# Shaping a helical minibinder against a bacterial M15A peptidase domain

The starting design is a 71-residue minibinder with three helices, and the prediction cannot settle on how it sits against its target, a bacterial peptidase M15A C-terminal domain-containing protein. All structures and binding outcomes here are computational estimates, and none has been measured.

Target sequence: MGDLSRNFSKSEFACRCCGKTDIDPRLVDALQELRDLAGAPVRVTSGYRCPDHNRAVGGAKQSRHLLGHAADIVIKGLSVAGMYELAERVAAFRNGGIGVYPERGFIHVDIREGRTRWGHLDGKYVSLEEAMTTNGGDRNAAV

Starting binder sequence: SRERRRMIRSLINDFEKALKTGDKEKANMYAGALAFELDQAEAAGSGSTRMERIARRLRRMIRYYRRLLAQ

Folding the sequences together gives this model.
Amino acid sequence: MGDLSRNFSKSEFACRCCGKTDIDPRLVDALQELRDLAGAPVRVTSGYRCPDHNRAVGGAKQSRHLLGHAADIVIKGLSVAGMYELAERVAAFRNGGIGVYPERGFIHVDIREGRTRWGHLDGKYVSLEEAMTTNGGDRNAAV
Amino acid sequence: SRERRRMIRSLINDFEKALKTGDKEKANMYAGALAFELDQAEAAGSGSTRMERIARRLRRMIRYYRRLLAQ
Repeated sequence: MGDLSRNFSKSEFACRCCGKTDIDPRLVDALQELRDLAGAPVRVTSGYRCPDHNRAVGGAKQSRHLLGHAADIVIKGLSVAGMYELAERVAAFRNGGIGVYPERGFIHVDIREGRTRWGHLDGKYVSLEEAMTTNGGDRNAAV
Repeated sequence: SRERRRMIRSLINDFEKALKTGDKEKANMYAGALAFELDQAEAAGSGSTRMERIARRLRRMIRYYRRLLAQ
């Protein structure tokens, strides 16, 4: 039992530079739903990053709001496509942001207001659909 | 890093273009990508004065984008 939910604790999200955690409970609830759907461990590879060390320049207030609403994750045994399909079943992520990084093997999920989708492939940001397309080598095998 | 800064500048230009042309699908995609890249830059501890200026500009643009979507 974690201290935020059944499978998640504050330490998994804590900023590595200061240990501070400013995570919206709705993000934790959404991740717990995703964990339940997956039936497999969800590893948070990047969680909260505090902007405290950047505050000295006086411009960081809105970014803290955005940064507390996201996680980068890997689900054991699932491809990026599989993780994306499960994330779409969680209302908070379905209505929020999902980014896919097939070459790096993770997805980004967040609870932003407004459905936002993107992918990253070959050093470029592209549509999520493009990022999940099999590379042309396999598709060009037809004779 | 130089590559990350170049990526962010390119994304900013693309995002601005999408906003000016009312391309909501591209604006949506670039807003997501920009938010992710800014988070990565802060996580890496590469908070240069240039990156901070870029981040402030981006937060203003994202606020404008949200108003555009509310129409």

Each mutant is compared with the working design, the best so far, and replaces it only by coming out ahead. Mutations always refer to the binder.

## Positions across the three helices

Met7Ser/Asn28His/Arg59Leu changes one residue in each helix, none with a known partner on the target. It comes out behind in the prediction, and without a reliable pose, contacts cannot say why.

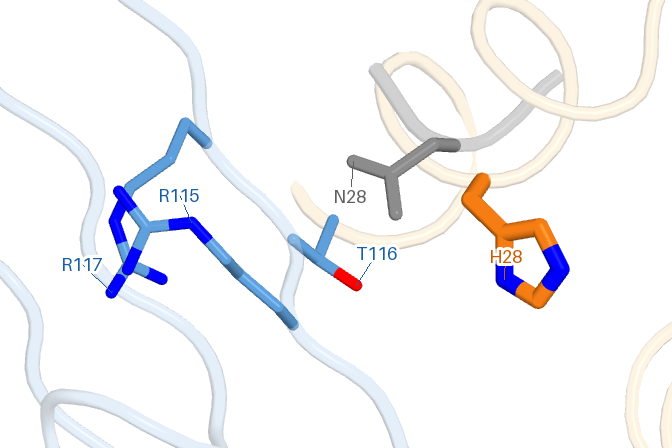
Asn28His with target Arg115, Thr116 and Arg117, showing the old side chain in gray, the new one in orange and target residues in blue. Each close-up shows one of several predicted models, with close polar atoms joined by dashes; the text counts only contacts that most of the models share.

Ala31Glu/Ala33Trp/Phe36Leu adds a charge and redistributes bulk along helix 2. The mutant is predicted to bind worse, and its placement remains uncertain.

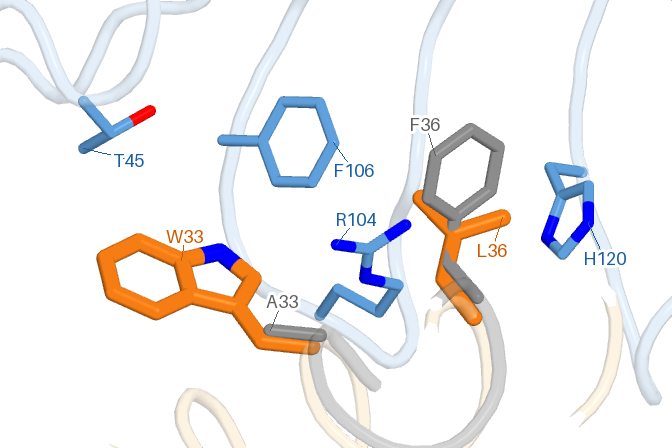
Phe36Leu and Ala33Trp with target Arg104, Phe106 and His120, the old binder overlaid on the new pose.

Leu11Ile/Met29Tyr/Glu42Gln reshapes two hydrophobic side chains and neutralizes an acid. The result is a predicted loss, with no dependable contacts to interpret.

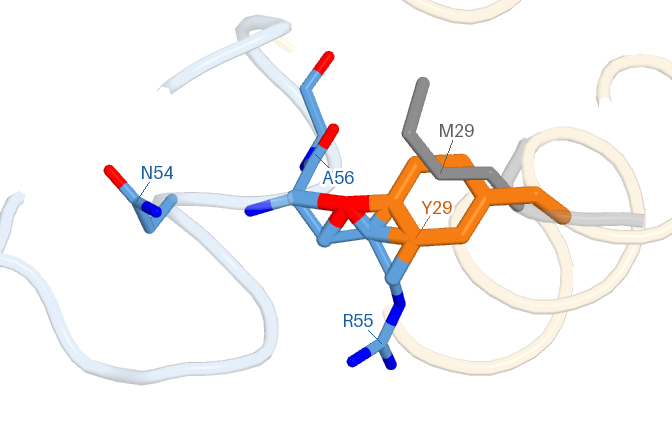
Met29Tyr with target Asn54, Arg55 and Ala56, the old binder overlaid on the new pose.

Asn28Pro/Arg59Gly alters helices 2 and 3 and is predicted to impair binding. No clear pose emerges. Proline and glycine both tend to destabilize helices, which may contribute.

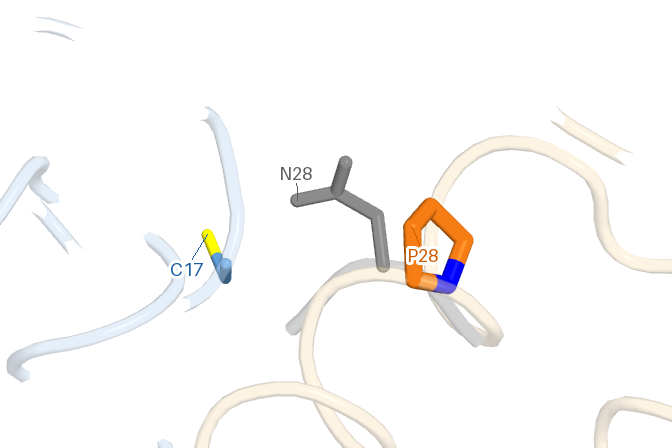
Asn28Pro with target Cys17, the old binder overlaid on the new pose.

Leu11Tyr/Arg63Asn puts a ring on helix 1 and takes a charge off helix 3. It is predicted to bind more weakly, again with no settled position.

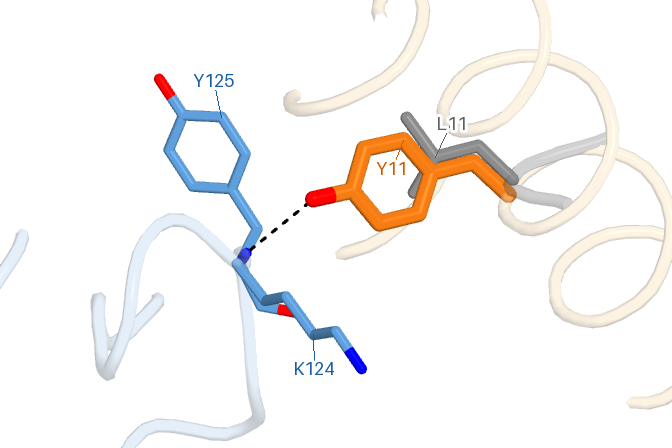
Leu11Tyr with target Lys124 and Tyr125, the old binder overlaid on the new pose.

Gly32Asp/Ala33Asp/Phe36Asp clusters three acids on helix 2. This mutant falls behind in the prediction and finds no convincing pose. Repulsion among the acids could strain the helix.

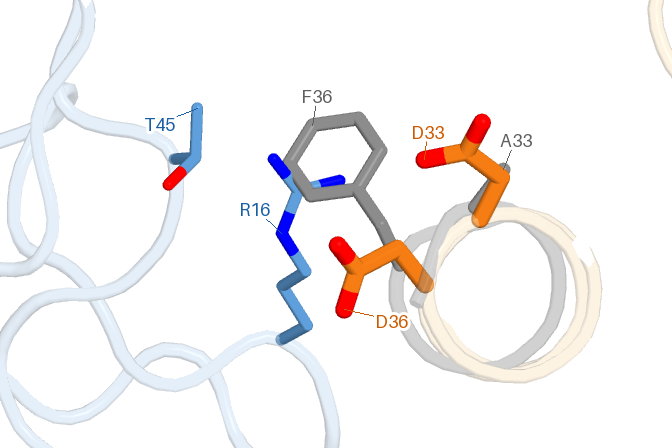
Phe36Asp and Ala33Asp with target Arg16 and Thr45, the old binder overlaid on the new pose.

Met29Asp/Ala33Asp/Phe36Asp spreads the acids over successive turns. It is predicted to bind worse and stays unplaced, perhaps because that face loses much of its hydrophobic surface.

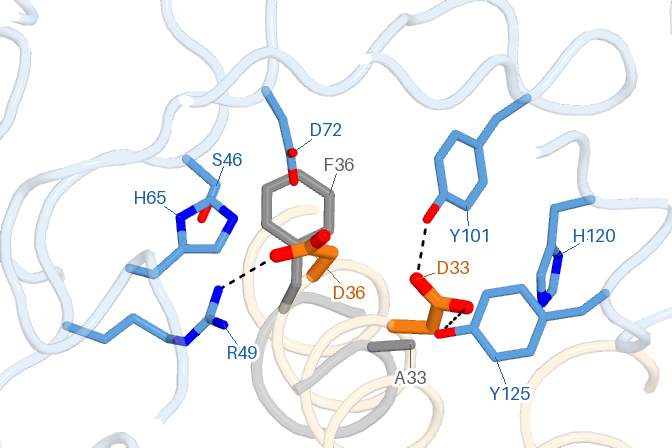
Phe36Asp and Ala33Asp with target Arg49, His65 and Tyr101, the old binder overlaid on the new pose.

Phe36Glu alone trades an aromatic ring for an acid, giving a predicted loss. The pose is still unresolved, but the single change suggests that the ring is useful.

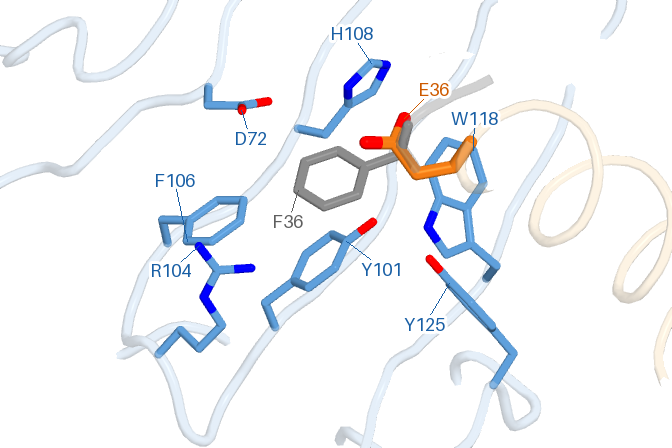
Phe36Glu with target Asp72, Tyr101, Phe106 and His108.

Asn28Glu/Glu42Ile/Arg66Val relocates an acid and adds two branched hydrophobic residues. Binding is predicted to weaken, and no trustworthy interface explains it.

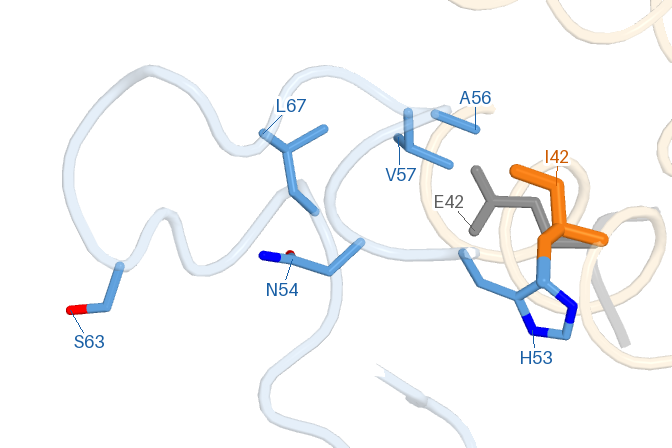
Glu42Ile with target His53, Val57 and Leu67.

## Helix 3 and the face of helix 2

Ile62Lys replaces a hydrophobic residue of helix 3, with no known target partner, by a positive one. It comes out ahead in the prediction and becomes the working design. The binder now has a defined pose, with helix 2 against the target. Lys62 itself makes no consistent contact, so the effect is presumably indirect, perhaps through how the helices pack.

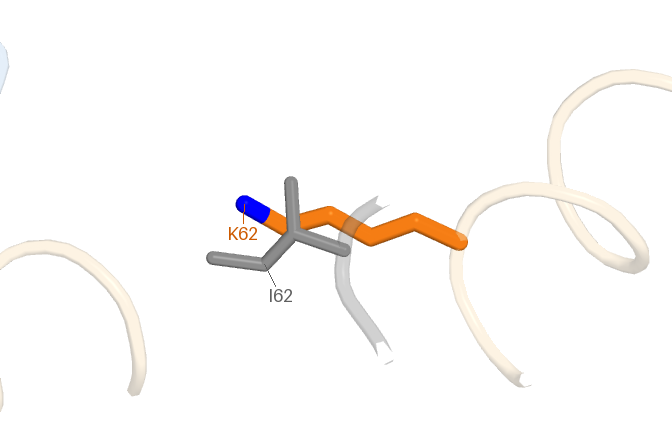
Ile62Lys, with no target residue close enough to draw.

Gly32Ala/Phe36Asp changes a glycine that grazes target Arg112, Thr116 and Trp118, and a ring that rests against target Tyr101, Phe106 and His108. The predicted loss is large, and the defined pose disappears. An acid probably suits that aromatic pocket poorly, though the added methyl at 32 could also crowd the interface.

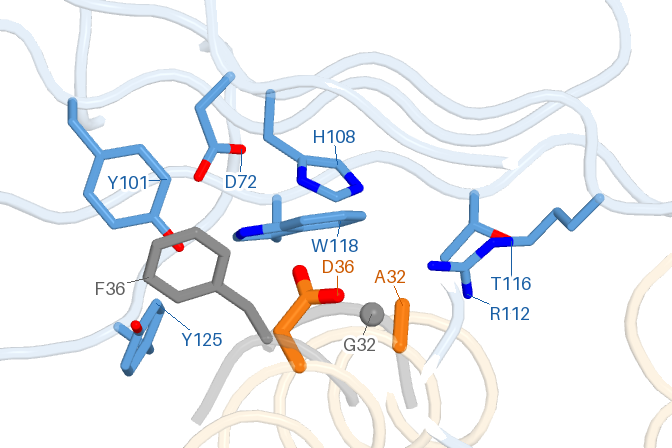
Phe36Asp and Gly32Ala with target Tyr101, His108 and Trp118, overlaid on the earlier pose.

In Met29Gln/Ala43Gln, the original methionine lies against target Trp118, Val126 and Ser127, while the alanine only brushes target Arg49 and Val57. The mutant is predicted to bind far worse and cannot be reliably placed. A polar amide may cover the methionine's largely hydrophobic patch badly, but either mutation could be responsible.

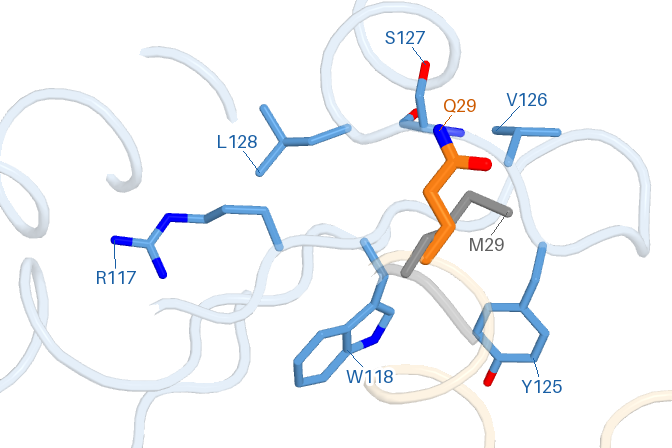
Met29Gln with target Trp118, Val126 and Ser127, overlaid on the earlier pose.

Phe36Tyr/Glu52Gln adds a hydroxyl to the ring beside target Tyr101, Phe106 and His108, and neutralizes a helix 3 acid with no regular target contact. The pair is predicted to improve binding, and both join the working design. Tyr36 keeps those neighbors, reaches target Trp118 and hydrogen-bonds to target Asp72, while Gln52 stays off the interface. Tyrosine plausibly suits an aromatic pocket containing an acid, although the two mutations are never separated.

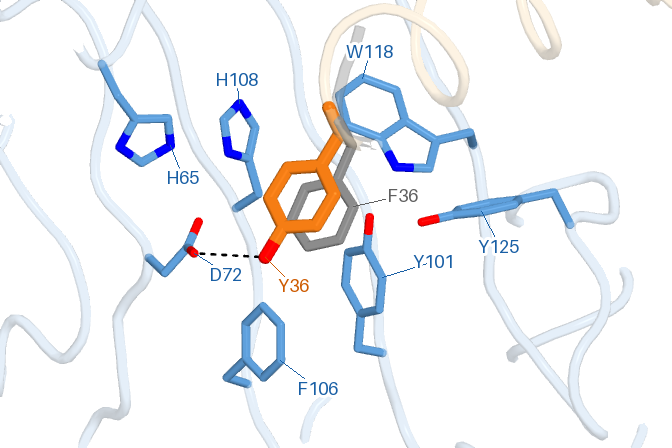
Phe36Tyr with target Asp72, Tyr101, Phe106, His108 and Trp118.

Tyr36Asp/Asp39Ala removes that ring along with an acid that hydrogen-bonds to target Ser63 and has a backbone hydrogen bond with target Arg49. It comes out far behind in the prediction, with no credible pose. Asp36 would leave the pocket underfilled and might repel target Asp72, and Ala39 has no polar side chain to offer.

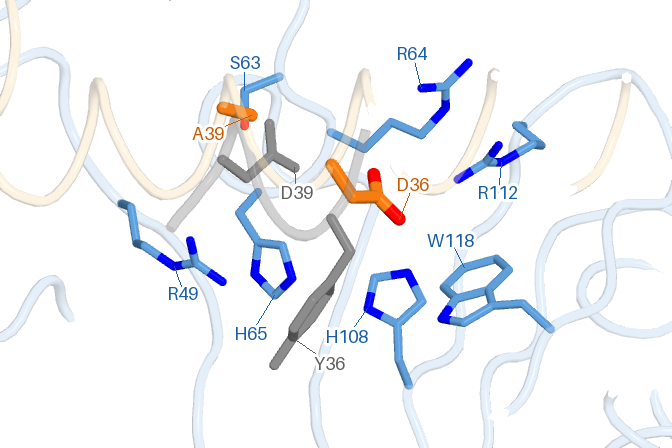
Tyr36Asp and Asp39Ala with target Arg49, Ser63 and His108, overlaid on the earlier pose.

## The flanks of the aromatic pocket

Ala35Val/Glu42Arg/Ala43Tyr enlarges three helix 2 residues. Ala35 lightly touches target Arg64 and Arg112, Glu42 meets target Gly59 and hydrogen-bonds to the backbone of target Ala60, and Ala43 skims target Arg49. The mutant is predicted to bind much more weakly. The binder shifts, bringing Val35, Arg42 and Tyr43 against target Leu66, Leu67 and Arg49, respectively. Binder Asn28 trades its hydrogen bond to the backbone of target Arg117 for bonds with target Thr116. Extra bulk and positive charge may both fit this arginine-rich surface poorly.

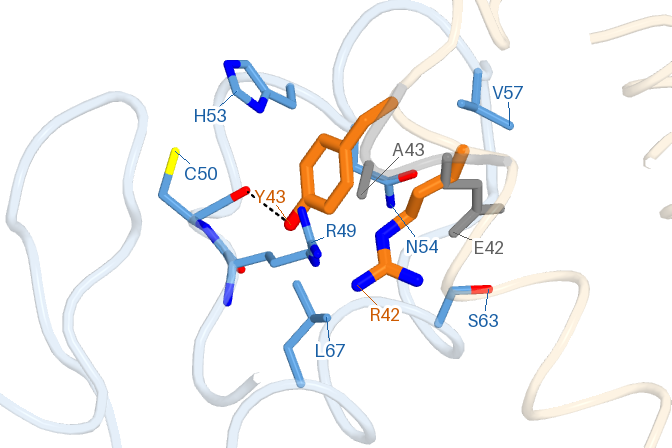
Glu42Arg and Ala43Tyr with target Arg49, Val57 and Leu67.

Met7Tyr replaces a helix 1 side chain that leans on target Tyr125, and the result is a large predicted loss. The pose moves, leaving Tyr7 in only glancing contact with target Gly123. Binder Met29 now meets target Tyr125, and binder Glu25 comes unfavorably near target Glu129. The rigid ring seems unable to fit where flexible methionine does.

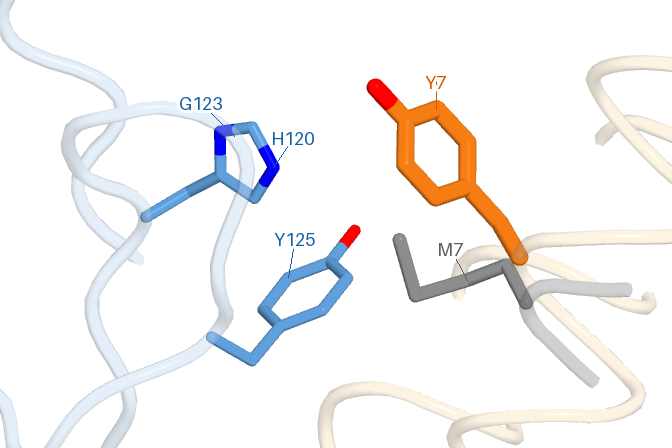
Met7Tyr with target His120, Gly123 and Tyr125.

Asn28Tyr/Met29Leu changes two neighbors. Asn28 touches target Thr116 and hydrogen-bonds to the backbone of target Arg115 and Arg117, while Met29 covers target Trp118, Val126 and Ser127. Predicted binding drops sharply, and the pose becomes uncertain. Tyrosine probably cannot reproduce the small amide's bonds to that strand, and branched leucine may lack methionine's reach.

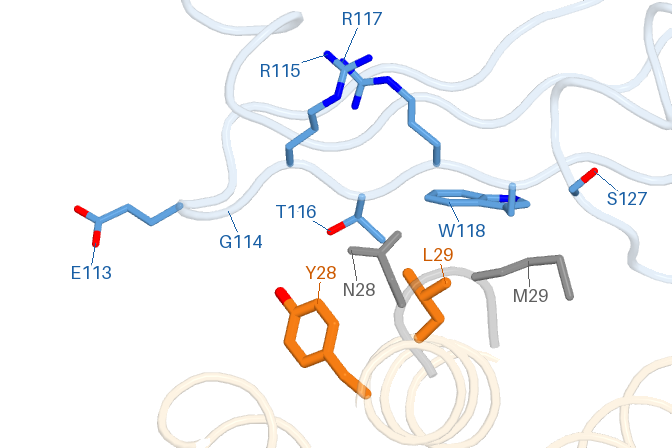
Met29Leu and Asn28Tyr with target Arg115, Arg117 and Trp118, overlaid on the earlier pose.

## Position 35, the loop and helix 3

Ala35Asp puts an acid where alanine makes faint contact with target Arg64 and Arg112. It is predicted to bind more tightly and becomes the working design. Asp35 forms salt bridges with both arginines, which apparently outweigh the lost packing between binder Ala33 and target Trp118. Acids accompany predicted losses at 36, just one residue away, so placement seems to matter more than overall charge.

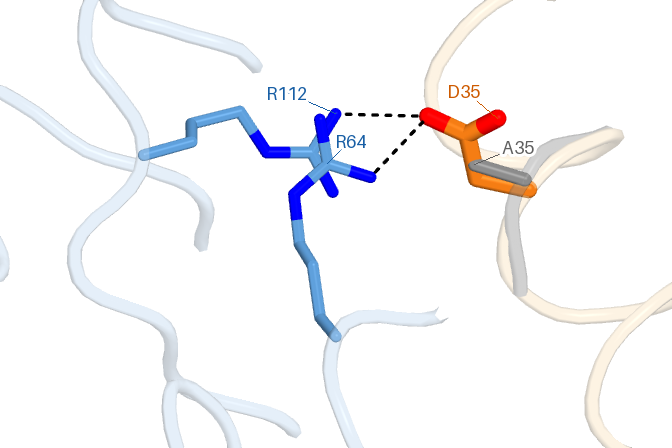
Ala35Asp with target Arg64 and Arg112.

Gly47Met/Arg59Glu/Tyr64Gln alters a loop and helix 3. Binder Gly47 and Tyr64 have no lasting target contacts, and Arg59 only grazes target Gln62. The mutant brings a predicted gain, and all three mutations are kept. Met47 settles against target Val57, Glu59 lightly touches target Lys61, and Gln64 stays clear. Added hydrophobic contact and better charge matching may both help, but their shares cannot be separated.

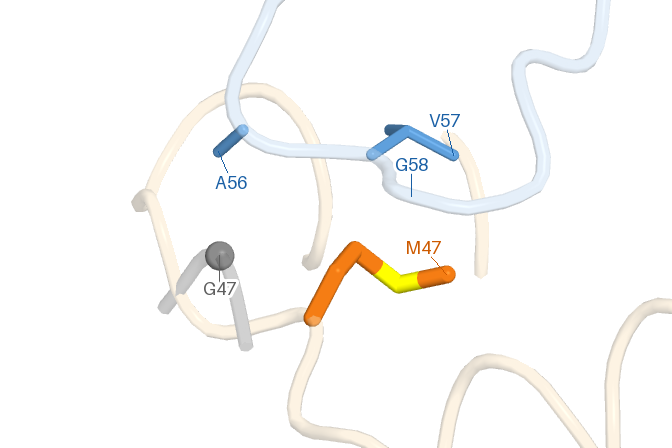
Gly47Met with target Ala56, Val57 and Gly58.

## What this target wants from a binder

The best design overall carries Ala35Asp/Phe36Tyr/Gly47Met/Glu52Gln/Arg59Glu/Ile62Lys/Tyr64Gln. It has a confidently modelled interface and is predicted to bind far better than the start.

Final binder sequence: SRERRRMIRSLINDFEKALKTGDKEKANMYAGALDYELDQAEAAGSMSTRMQRIARRLERMKRQYRRLLAQ

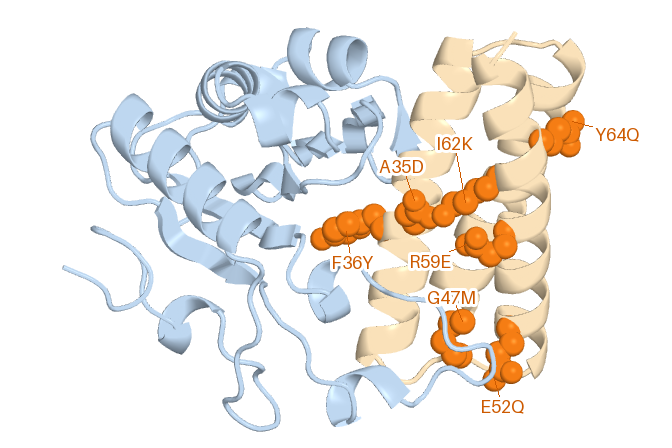
The final complex, with the target in pale blue, the binder in pale orange and side chains that differ from the start as orange spheres.

The predictions favor an interface carried by helix 2. At its center, position 36 suits an aromatic ring among target Tyr101, Phe106, His108 and Trp118, with tyrosine adding a hydrogen bond to target Asp72. Short acids flank it: Asp35 pairs with target Arg64 and Arg112, and Asp39 pairs with target Arg49 while hydrogen-bonding to target Ser63 and His65.

At one end, the models favor a small amide at 28 for the backbone of target Arg115 and Arg117, and a flexible hydrophobic methionine at 29 for target Trp118 and Val126. Binder Met7, Leu11, Ala33 and Glu37 surround target Tyr125, with Glu37 supplying a hydrogen bond. At the other end, binder Glu42 and Met47 cover target Val57, and Ala43 nestles against target Arg49. Lysine is favored over isoleucine at 62 for reasons the contacts do not reveal, as it ends up near the like-charged target Arg64.

The predictions argue against an acid at 36 or a tyrosine at 7. More tentatively, since these changes come only in combinations, they disfavor replacing Asn28, Met29 or Asp39, and adding bulk or positive charge at 42 and 43.